# A nanobody against ribosomal protein L17

## The starting interface

The target was 50S ribosomal protein L17 from Candidatus Berkelbacteria: MYRVVRALSDFQQTELRSQLTSLVLYEAVTTTSAKARNLVPFSNRFFNTIRNKDLGAKKVAHSTLLDKKAIAKVFEEILPRYKDSETTFVRSLKVANRKGDNAPQTMVALIAPLKVESPKAVEAKEAAKPKAAKPSKKTS

The starting design was a 114-residue nanobody: QVQLVESGGGLVQAEGSLRLSCLVSGDISDPYTMGWYRQAPGKQREFVARIYALGDIDYADSVRGRFTISKDNSKKTLYLQMGSLQPEDTAVYYCRLNYLNDYWGQGTQVTVSS

Co-folded model of the target and the binder:
């Protein structure tokens, strides 16, 4: 039942837009874990909404992002990193609670694009139904 | 203000190796994304390798398996270990920091002779 963008207050929406702007500019942002729960789906929805780079996508970017450098960066650099089949652009990681203690903190950051084999090989694996994209404990 | 200074370029024979360094000076707090780009004569600057804030790494297909990007946070230094170098790797290599501003180093020349 976690939906983040329904019926948010003006303050909450402005805060999300500010955080998303920072995420685009810095490619990472640390915030409270409660705010990160809203930011992750908001960011992924935003990136998916604008990925076709048409006039409507540019209008959405202008109305959502608070910085012209972020608007340029998202279209010219960030979106081209990902294939059309990739619908997830960020992930989150809990980080240390620090400071005046209390609020757990979470980093939300862009992820590297997936390294995929040929589309045919990937589709054959998916059709064979193994554990989806979970790579086995391999570091690289 | 932030400055990036590359070093380690030079002339090397094909199949040789080089290690590039990029020293970051100035006030920077984590997290940040850093990367290497290159520009050959007459070509546009192109992506080589990138480290994301959470540690994910991405390479251009042309260098995957031959180049290794890494960083040492205690020394504020980004590295690019280049192996199996080929003449088409000849370019000026630039360090980049994606932060509040877009920071680029001055570049270091890598020349691979056949």
């Amino acid at each position: 039942m976690y939906r983040v963008v329904r019926a948010l207050s003006d303050f909450q929406q402005t805060e999300l837009r500010s955080q998303l702007t920072s995420l685009v500019l810095y490619e990472a942002v640390t915030t409270t874990s409660a705010k990160a729960r809203n930011l992750v789906p908001f960011s992924n929805r935003f990136f998916n909404t604008i990925r076709n780079k048409d006039l409507g996508a540019k209008k959405v970017a202008h109305s959502t992002l608070l910085d012209k450098k972020a608007i340029a960066k998202v279209f010219e650099e960030i979106l081209p990193r990902y294939k059309d089949s990739e619908t997830t652009f960020v992930r989150s990681l809990k980080v240390a609670n620090r400071k005046g203690d209390n609020a757990p903190q979470t980093m939300v950051a862009l992820i590297a694009p997936l390294k995929v084999e040929s589309p045919k090989a990937v589709e054959a694996k998916e059709a064979a139904k193994p554990k989806a994209a979970k790579p086995s404990k391999k570091t690289s | 203000q932030v400055q990036l200074v590359e070093s380690g370029g030079g002339l090397v024979q094909a199949e040789g190796s080089l290690r590039l360094s990029c020293l970051v000076s100035g006030d920077i707090s984590d997290p940040y994304t850093m990367g290497w780009y290159r520009q050959a004569p007459g070509k546009q600057r192109e992506f080589v390798a990138r480290i994301y804030a959470l540690g994910d790494i991405d390479y251009a297909d042309s260098v995957r398996g031959r180049f290794t990007i890494s960083k040492d946070n205690s020394k504020k230094t980004l590295y690019l270990q280049m192996g199996s170098l080929q003449p088409e790797d000849t370019a000026v290599y630039y360090c980049r920091l994606n932060y509040l501003n877009d920071y680029w180093g001055q570049g270091t020349q890598v020349t691979v002779s056949s």

Residues are numbered sequentially along each chain, without an antibody numbering scheme. Every structure and verdict here came from computation, not from measured binding.

The nanobody's CDR2 lay across the target's strands and the loop around A112. CDR1 touched target E27 and M107, while CDR3 reached the helices bearing Y26, K69 and E77. Each step mutated the parent, meaning the best design up to that point.

## CDR2 and its neighbors

Step 1 combined Y52→A and D56→F. Y52 had rested on target L110 through P113, while D56 had formed a salt bridge with target R91 and a hydrogen bond to the A112 backbone. The variant was predicted to bind far worse and had no reliable placement. Losing either the ring's packing or the carboxylate's polar bonds could have been responsible.

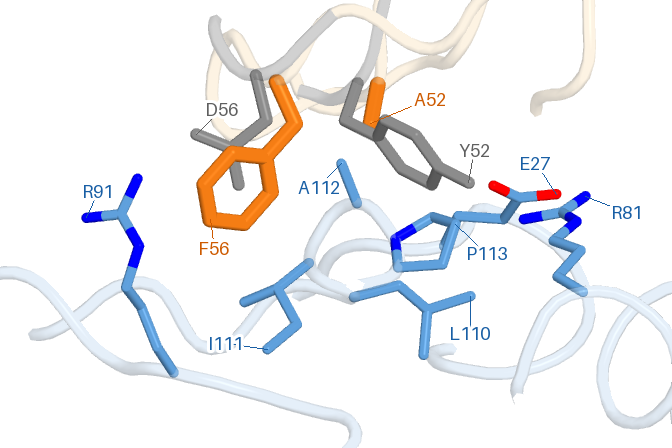
Y52→A and D56→F on the parent's pose near target R91 and L110–P113, with old side chains gray, new ones orange and target residues blue. Each close-up shows one of several predicted models, with close polar atoms joined by dashes; the text goes by what most predictions agree on, which may be fewer bonds.

Step 2 made P31→M and L54→D. P31 had touched target M107, and L54 had nestled against target R91, L93, M107 and A109. The calculation strongly disfavored the pair, leaving the pose uncertain. Aspartate probably suited this largely nonpolar patch poorly, though methionine may have contributed.

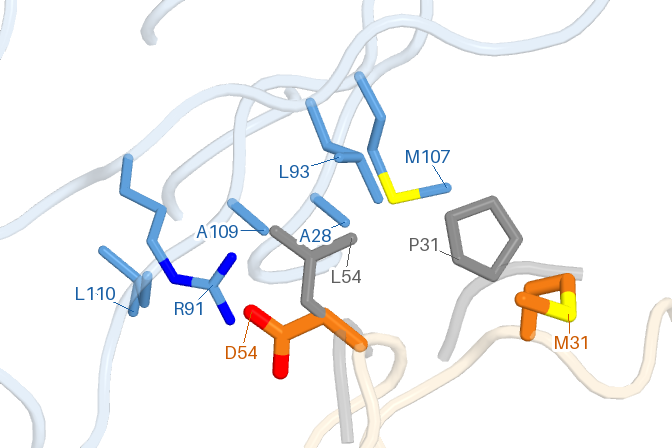
P31→M and L54→D on the parent's pose near target R91, L93, M107 and A109.

In step 3, R50→E accompanied Y99→L. R50 had lain against target R81 despite their shared positive charge, and Y99 had grazed target Y26. This design fell far behind in the prediction, with no dependable binding mode. An opposite charge beside R81 looked attractive on paper, but arginine's long side chain may have mattered more.

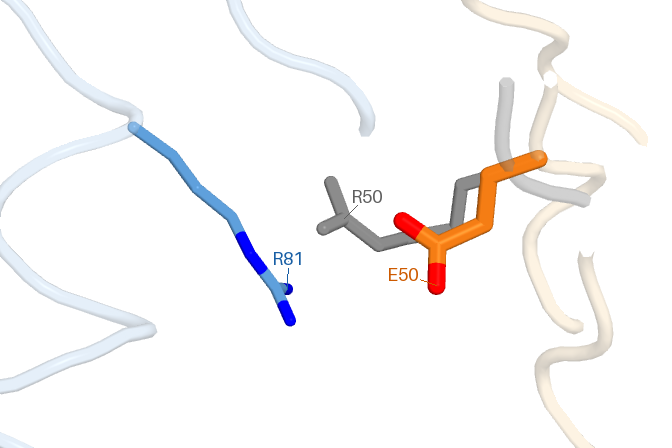
R50→E beside target R81.

Step 4 tried R50→L at the same R81 contact, together with Y32→E, where the tyrosine had only brushed target Y26. It underperformed badly in silico and could not be placed with confidence. Removing the apparent repulsion had again brought no benefit, at least with this partner mutation.

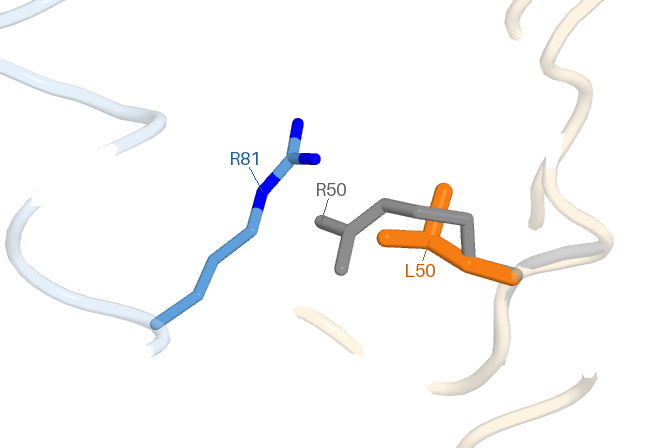
R50→L on the parent's pose beside target R81.

Step 5 introduced D30→H and I57→E. D30 had made no consistent contact, and I57 had skimmed target A112. The calculation favored the variant, which became the parent. H30 had no regular partner either and E57 remained marginal, so their contacts did not explain the gain.

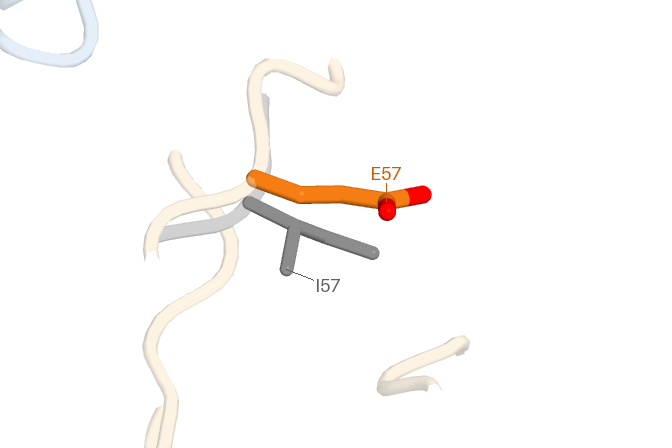
I57→E, with no target residue close enough to be drawn.

Step 6 paired Y32→I with L54→E. In this parent, Y32 leaned on target Y26, while L54 covered target R91–L93, M107 and A109 and hydrogen-bonded to R91 through its backbone. Predicted binding was far worse, and no convincing pose emerged. As with aspartate, placing a charge on the nonpolar patch was a plausible cause.

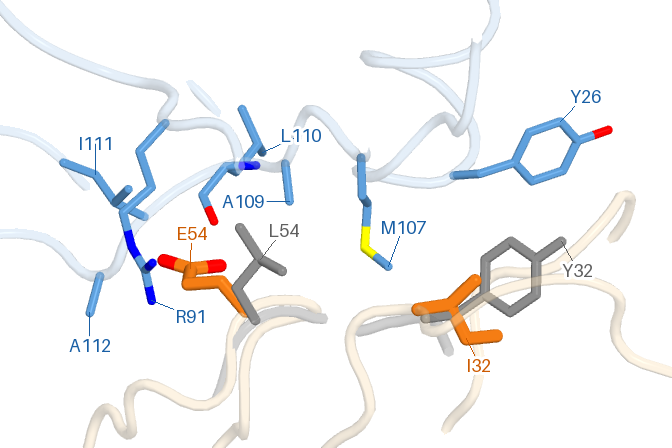
Y32→I and L54→E on the parent's pose near target Y26, R91, M107 and A109.

Step 7 made S29→D, at a position with no stable contact, and D58→E, where the aspartate had touched target P113. The prediction was essentially unchanged, and the parent was kept. E58 still reached P113 and D29 stayed free. Elsewhere, binder P31 gained target A28 and binder R64 no longer sat near target K115. Position 58 apparently accepted either acid.

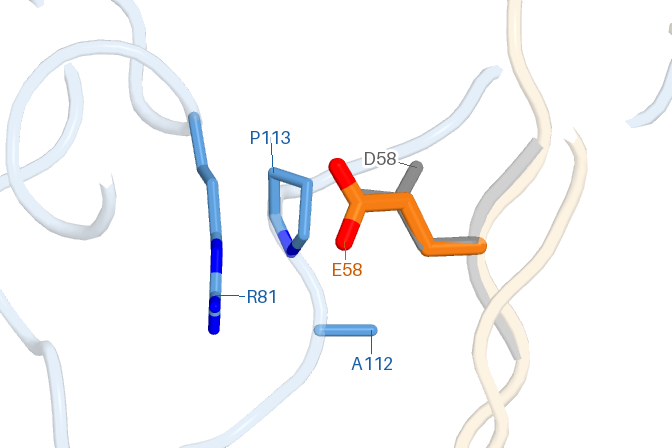
D58→E near target R81, A112 and P113, with the parent laid onto the new pose.

Step 8 brought R50→P and Y59→W. R50 had still adjoined target R81, whereas Y59 had no lasting contact. The pair came out far behind in the prediction, without a trustworthy pose. Proline removed arginine's reach and may also have distorted the binder's backbone.

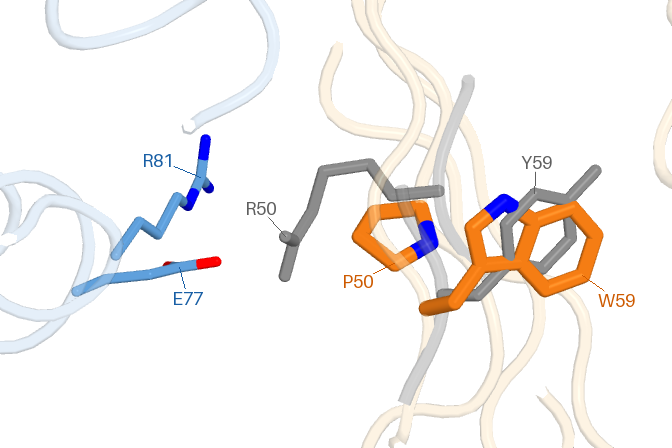
R50→P and Y59→W on the parent's pose near target E77 and R81.

## The Y26 edge and the strand patch

Step 9 enlarged two residues that both lay on target Y26, with Y32→W and L100→F. The variant tied with the parent in silico and was not retained. Both new rings kept that contact without finding another, suggesting that this edge had room for bulk but did not reward it.

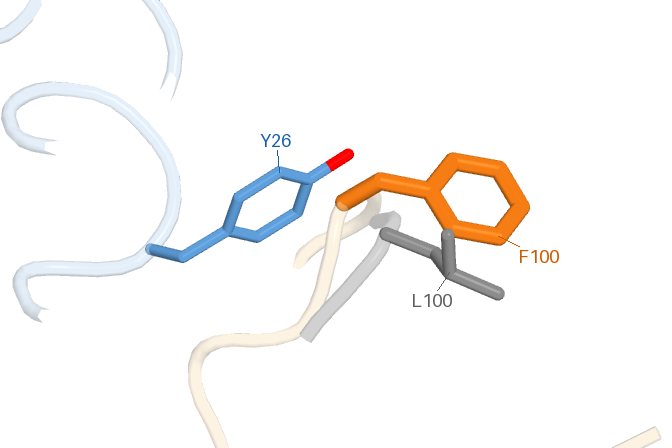
L100→F beside target Y26.

Step 10 put aromatic rings at the R81 contact and on the strand patch around target L93 and M107, through R50→W and L54→Y. It was heavily disfavored by the calculation, and its placement was unresolved. Together with the earlier variants, this suggested that both sites depended on side-chain shape, although neither had been mutated alone.

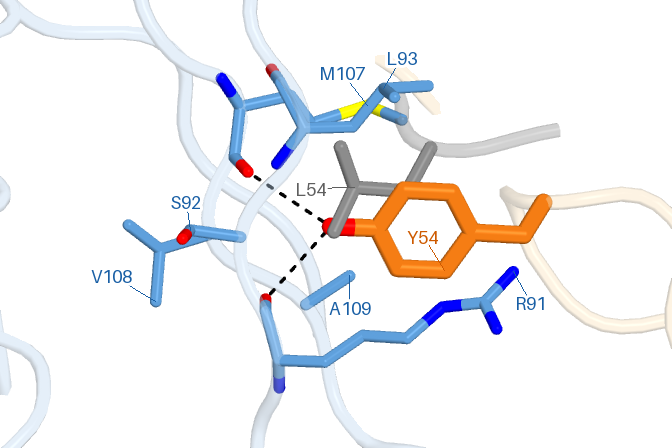
L54→Y against target R91–L93 and M107–A109.

## CDR3, the helices and the flanking loops

Step 11 combined Y99→S and D102→Y. Y99 had made only slight contact with target Y26. D102, near the like-charged target E77 in the starting design, had no steady partner in this parent. The variant outperformed the parent in silico and replaced it. Y102 packed against target K73 and E77, and S99 lightly touched L25, Y26 and K73. Binder R50 also gained a salt bridge to E77, and binder H30 met target A28. Exchanging an acid for a ring probably suited the surface around E77, but the smaller residue at 99 may have helped too.

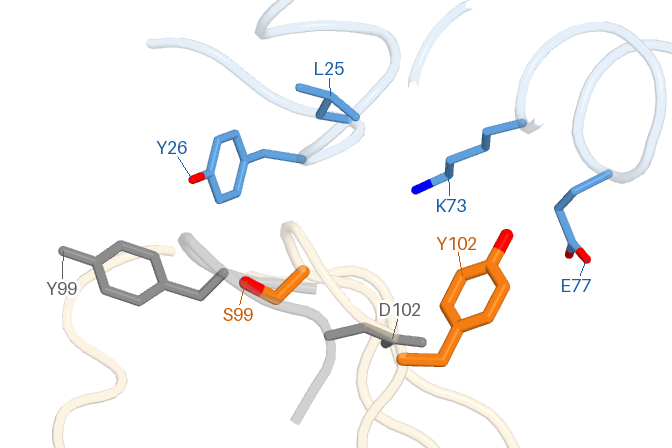
Y99→S and D102→Y near target L25, Y26, K73 and E77.

Step 12 made P31→Y and Y52→F. P31 had rested on target M107, and Y52 now hydrogen-bonded to target R81 as well as covering L110–A112. This design was predicted to bind worse. F52 preserved the packing and added P113 but lacked the hydroxyl for that bond. Y31 found no regular contact, and H30 left target A28. Any of these losses could have mattered.

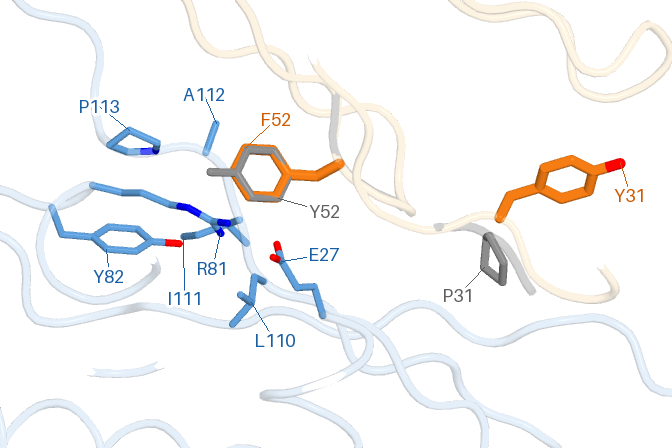
P31→Y and Y52→F, with target E27, R81, Y82 and L110–P113.

Step 13 returned to Y52→A, at the contact with target R81 and L110–A112, this time with N98→Q. N98 had hydrogen-bonded to target E27. The result trailed the parent by a wide margin in the prediction. A52 scarcely reached L110, while the longer Q98 stayed against E27, touched K73 and moved its hydrogen bond to the target's L25 backbone. The R50–E77 bridge and H30–A28 contact also disappeared. Since both A52 variants had fared so poorly, the missing ring was a likely cause.

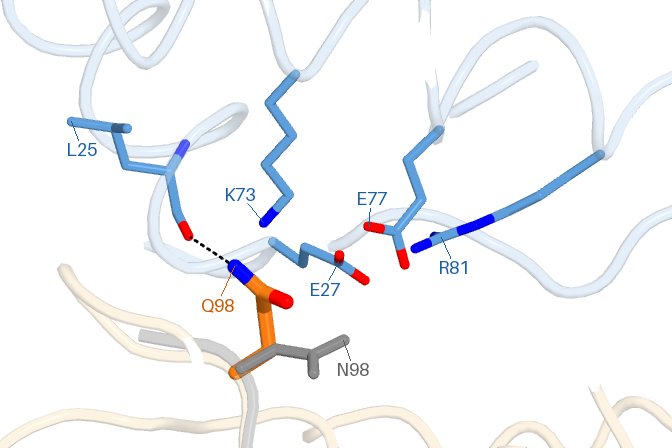
N98→Q among target L25, E27, K73, E77 and R81.

Step 14 introduced I28→T and L100→R. I28 had no consistent contact, and L100 had lain across target L25 and Y26. The pair came out ahead in the prediction and was carried forward. R100 kept that packing and formed a salt bridge with target D67, despite the nearby positive K69. T28 stayed off the target, and binder Y52 lost its hydrogen bond to R81. Arginine probably helped by offering both a nonpolar stem and a charged tip, though its effect was not isolated.

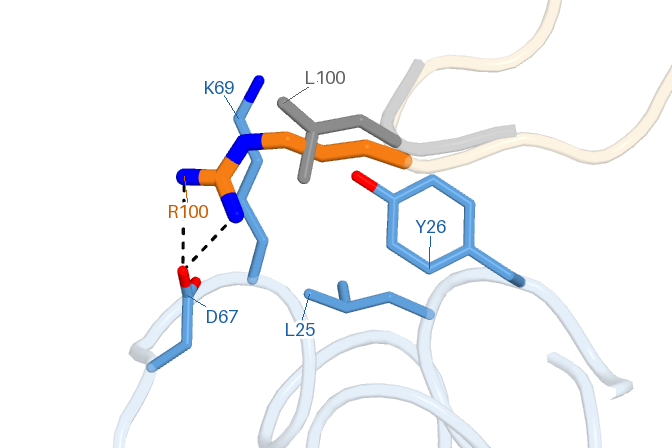
L100→R near target L25, Y26, D67 and K69.

Step 15 made Y32→R, at a faint contact with target Y26, and R100→F, at the residue bridging to target D67. The calculation disfavored this variant. R32 packed on Y26, and F100 touched L25, D67 and K69 but could form no salt bridge. Binder H30 lost its A28 packing and the hydrogen bonds it made in the parent to the target's Y26 and A28 backbones. Gains elsewhere, including Y52–R81 and Y102–E77 hydrogen bonds, did not compensate. The missing D67 bridge was a plausible explanation.

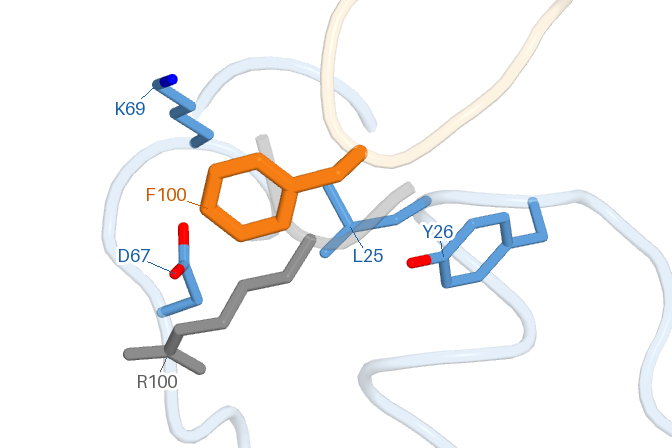
R100→F near target L25, Y26, D67 and K69.

Step 16 paired Y32→Q with the reversion E57→I. The old residues had only grazed target Y26 and A112, respectively. The prediction stayed about level, so the parent stood. Both contacts remained slight, binder L54 picked up target S92, and H30 again lost its contacts. Neither E57 nor the H30 interactions therefore appeared indispensable.

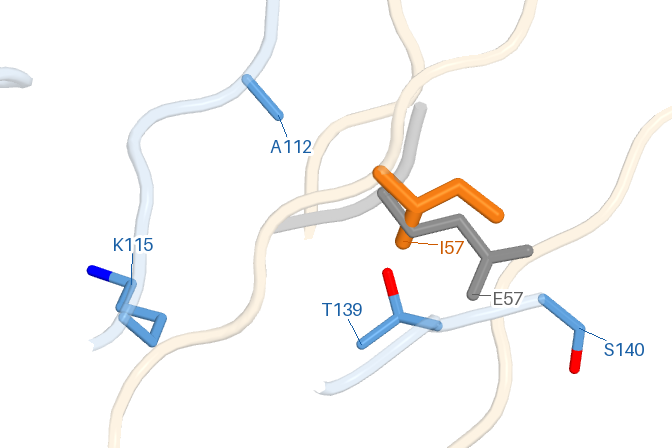
E57→I near target A112, K115, T139 and S140.

## What the target favors

The best design came from step 14 and carried I28→T, D30→H, I57→E, Y99→S, L100→R and D102→Y. It had a confidently modelled interface and was predicted to bind far better than the start.

Final sequence: QVQLVESGGGLVQAEGSLRLSCLVSGDTSHPYTMGWYRQAPGKQREFVARIYALGDEDYADSVRGRFTISKDNSKKTLYLQMGSLQPEDTAVYYCRLNSRNYYWGQGTQVTVSS

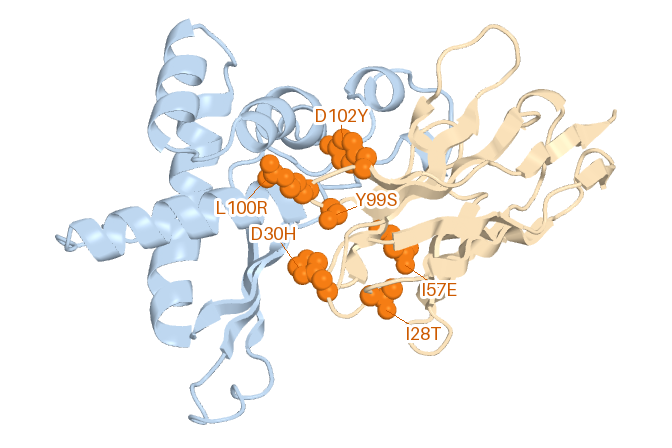
The final complex, with the target pale blue, the binder pale orange and side chains that differ from the start shown as orange spheres.

The predictions favored keeping the CDR2 core: R50 between target E77 and R81, tyrosine at 52 over L110–P113, leucine at 54 on the L93/M107/A109 patch, and D56 at the A112 backbone. Around it, P31 covered target M107, and the polar T33 and N98 hydrogen-bonded to E27, while N101 did so to K69.

In CDR3, the calculation preferred a small residue at 99 together with an aromatic at 102 against target K73 and E77, and a long, positive side chain at 100 reaching past L25 and Y26 to D67. Binder positions 29, 32, 57 and 58 tolerated some substitutions.

The predictions argued against replacing R50 merely because it neighbored another arginine, shrinking Y52, or putting an acid or a bulky ring at 54. Because mutations always came in pairs, each single-position preference remains an inference.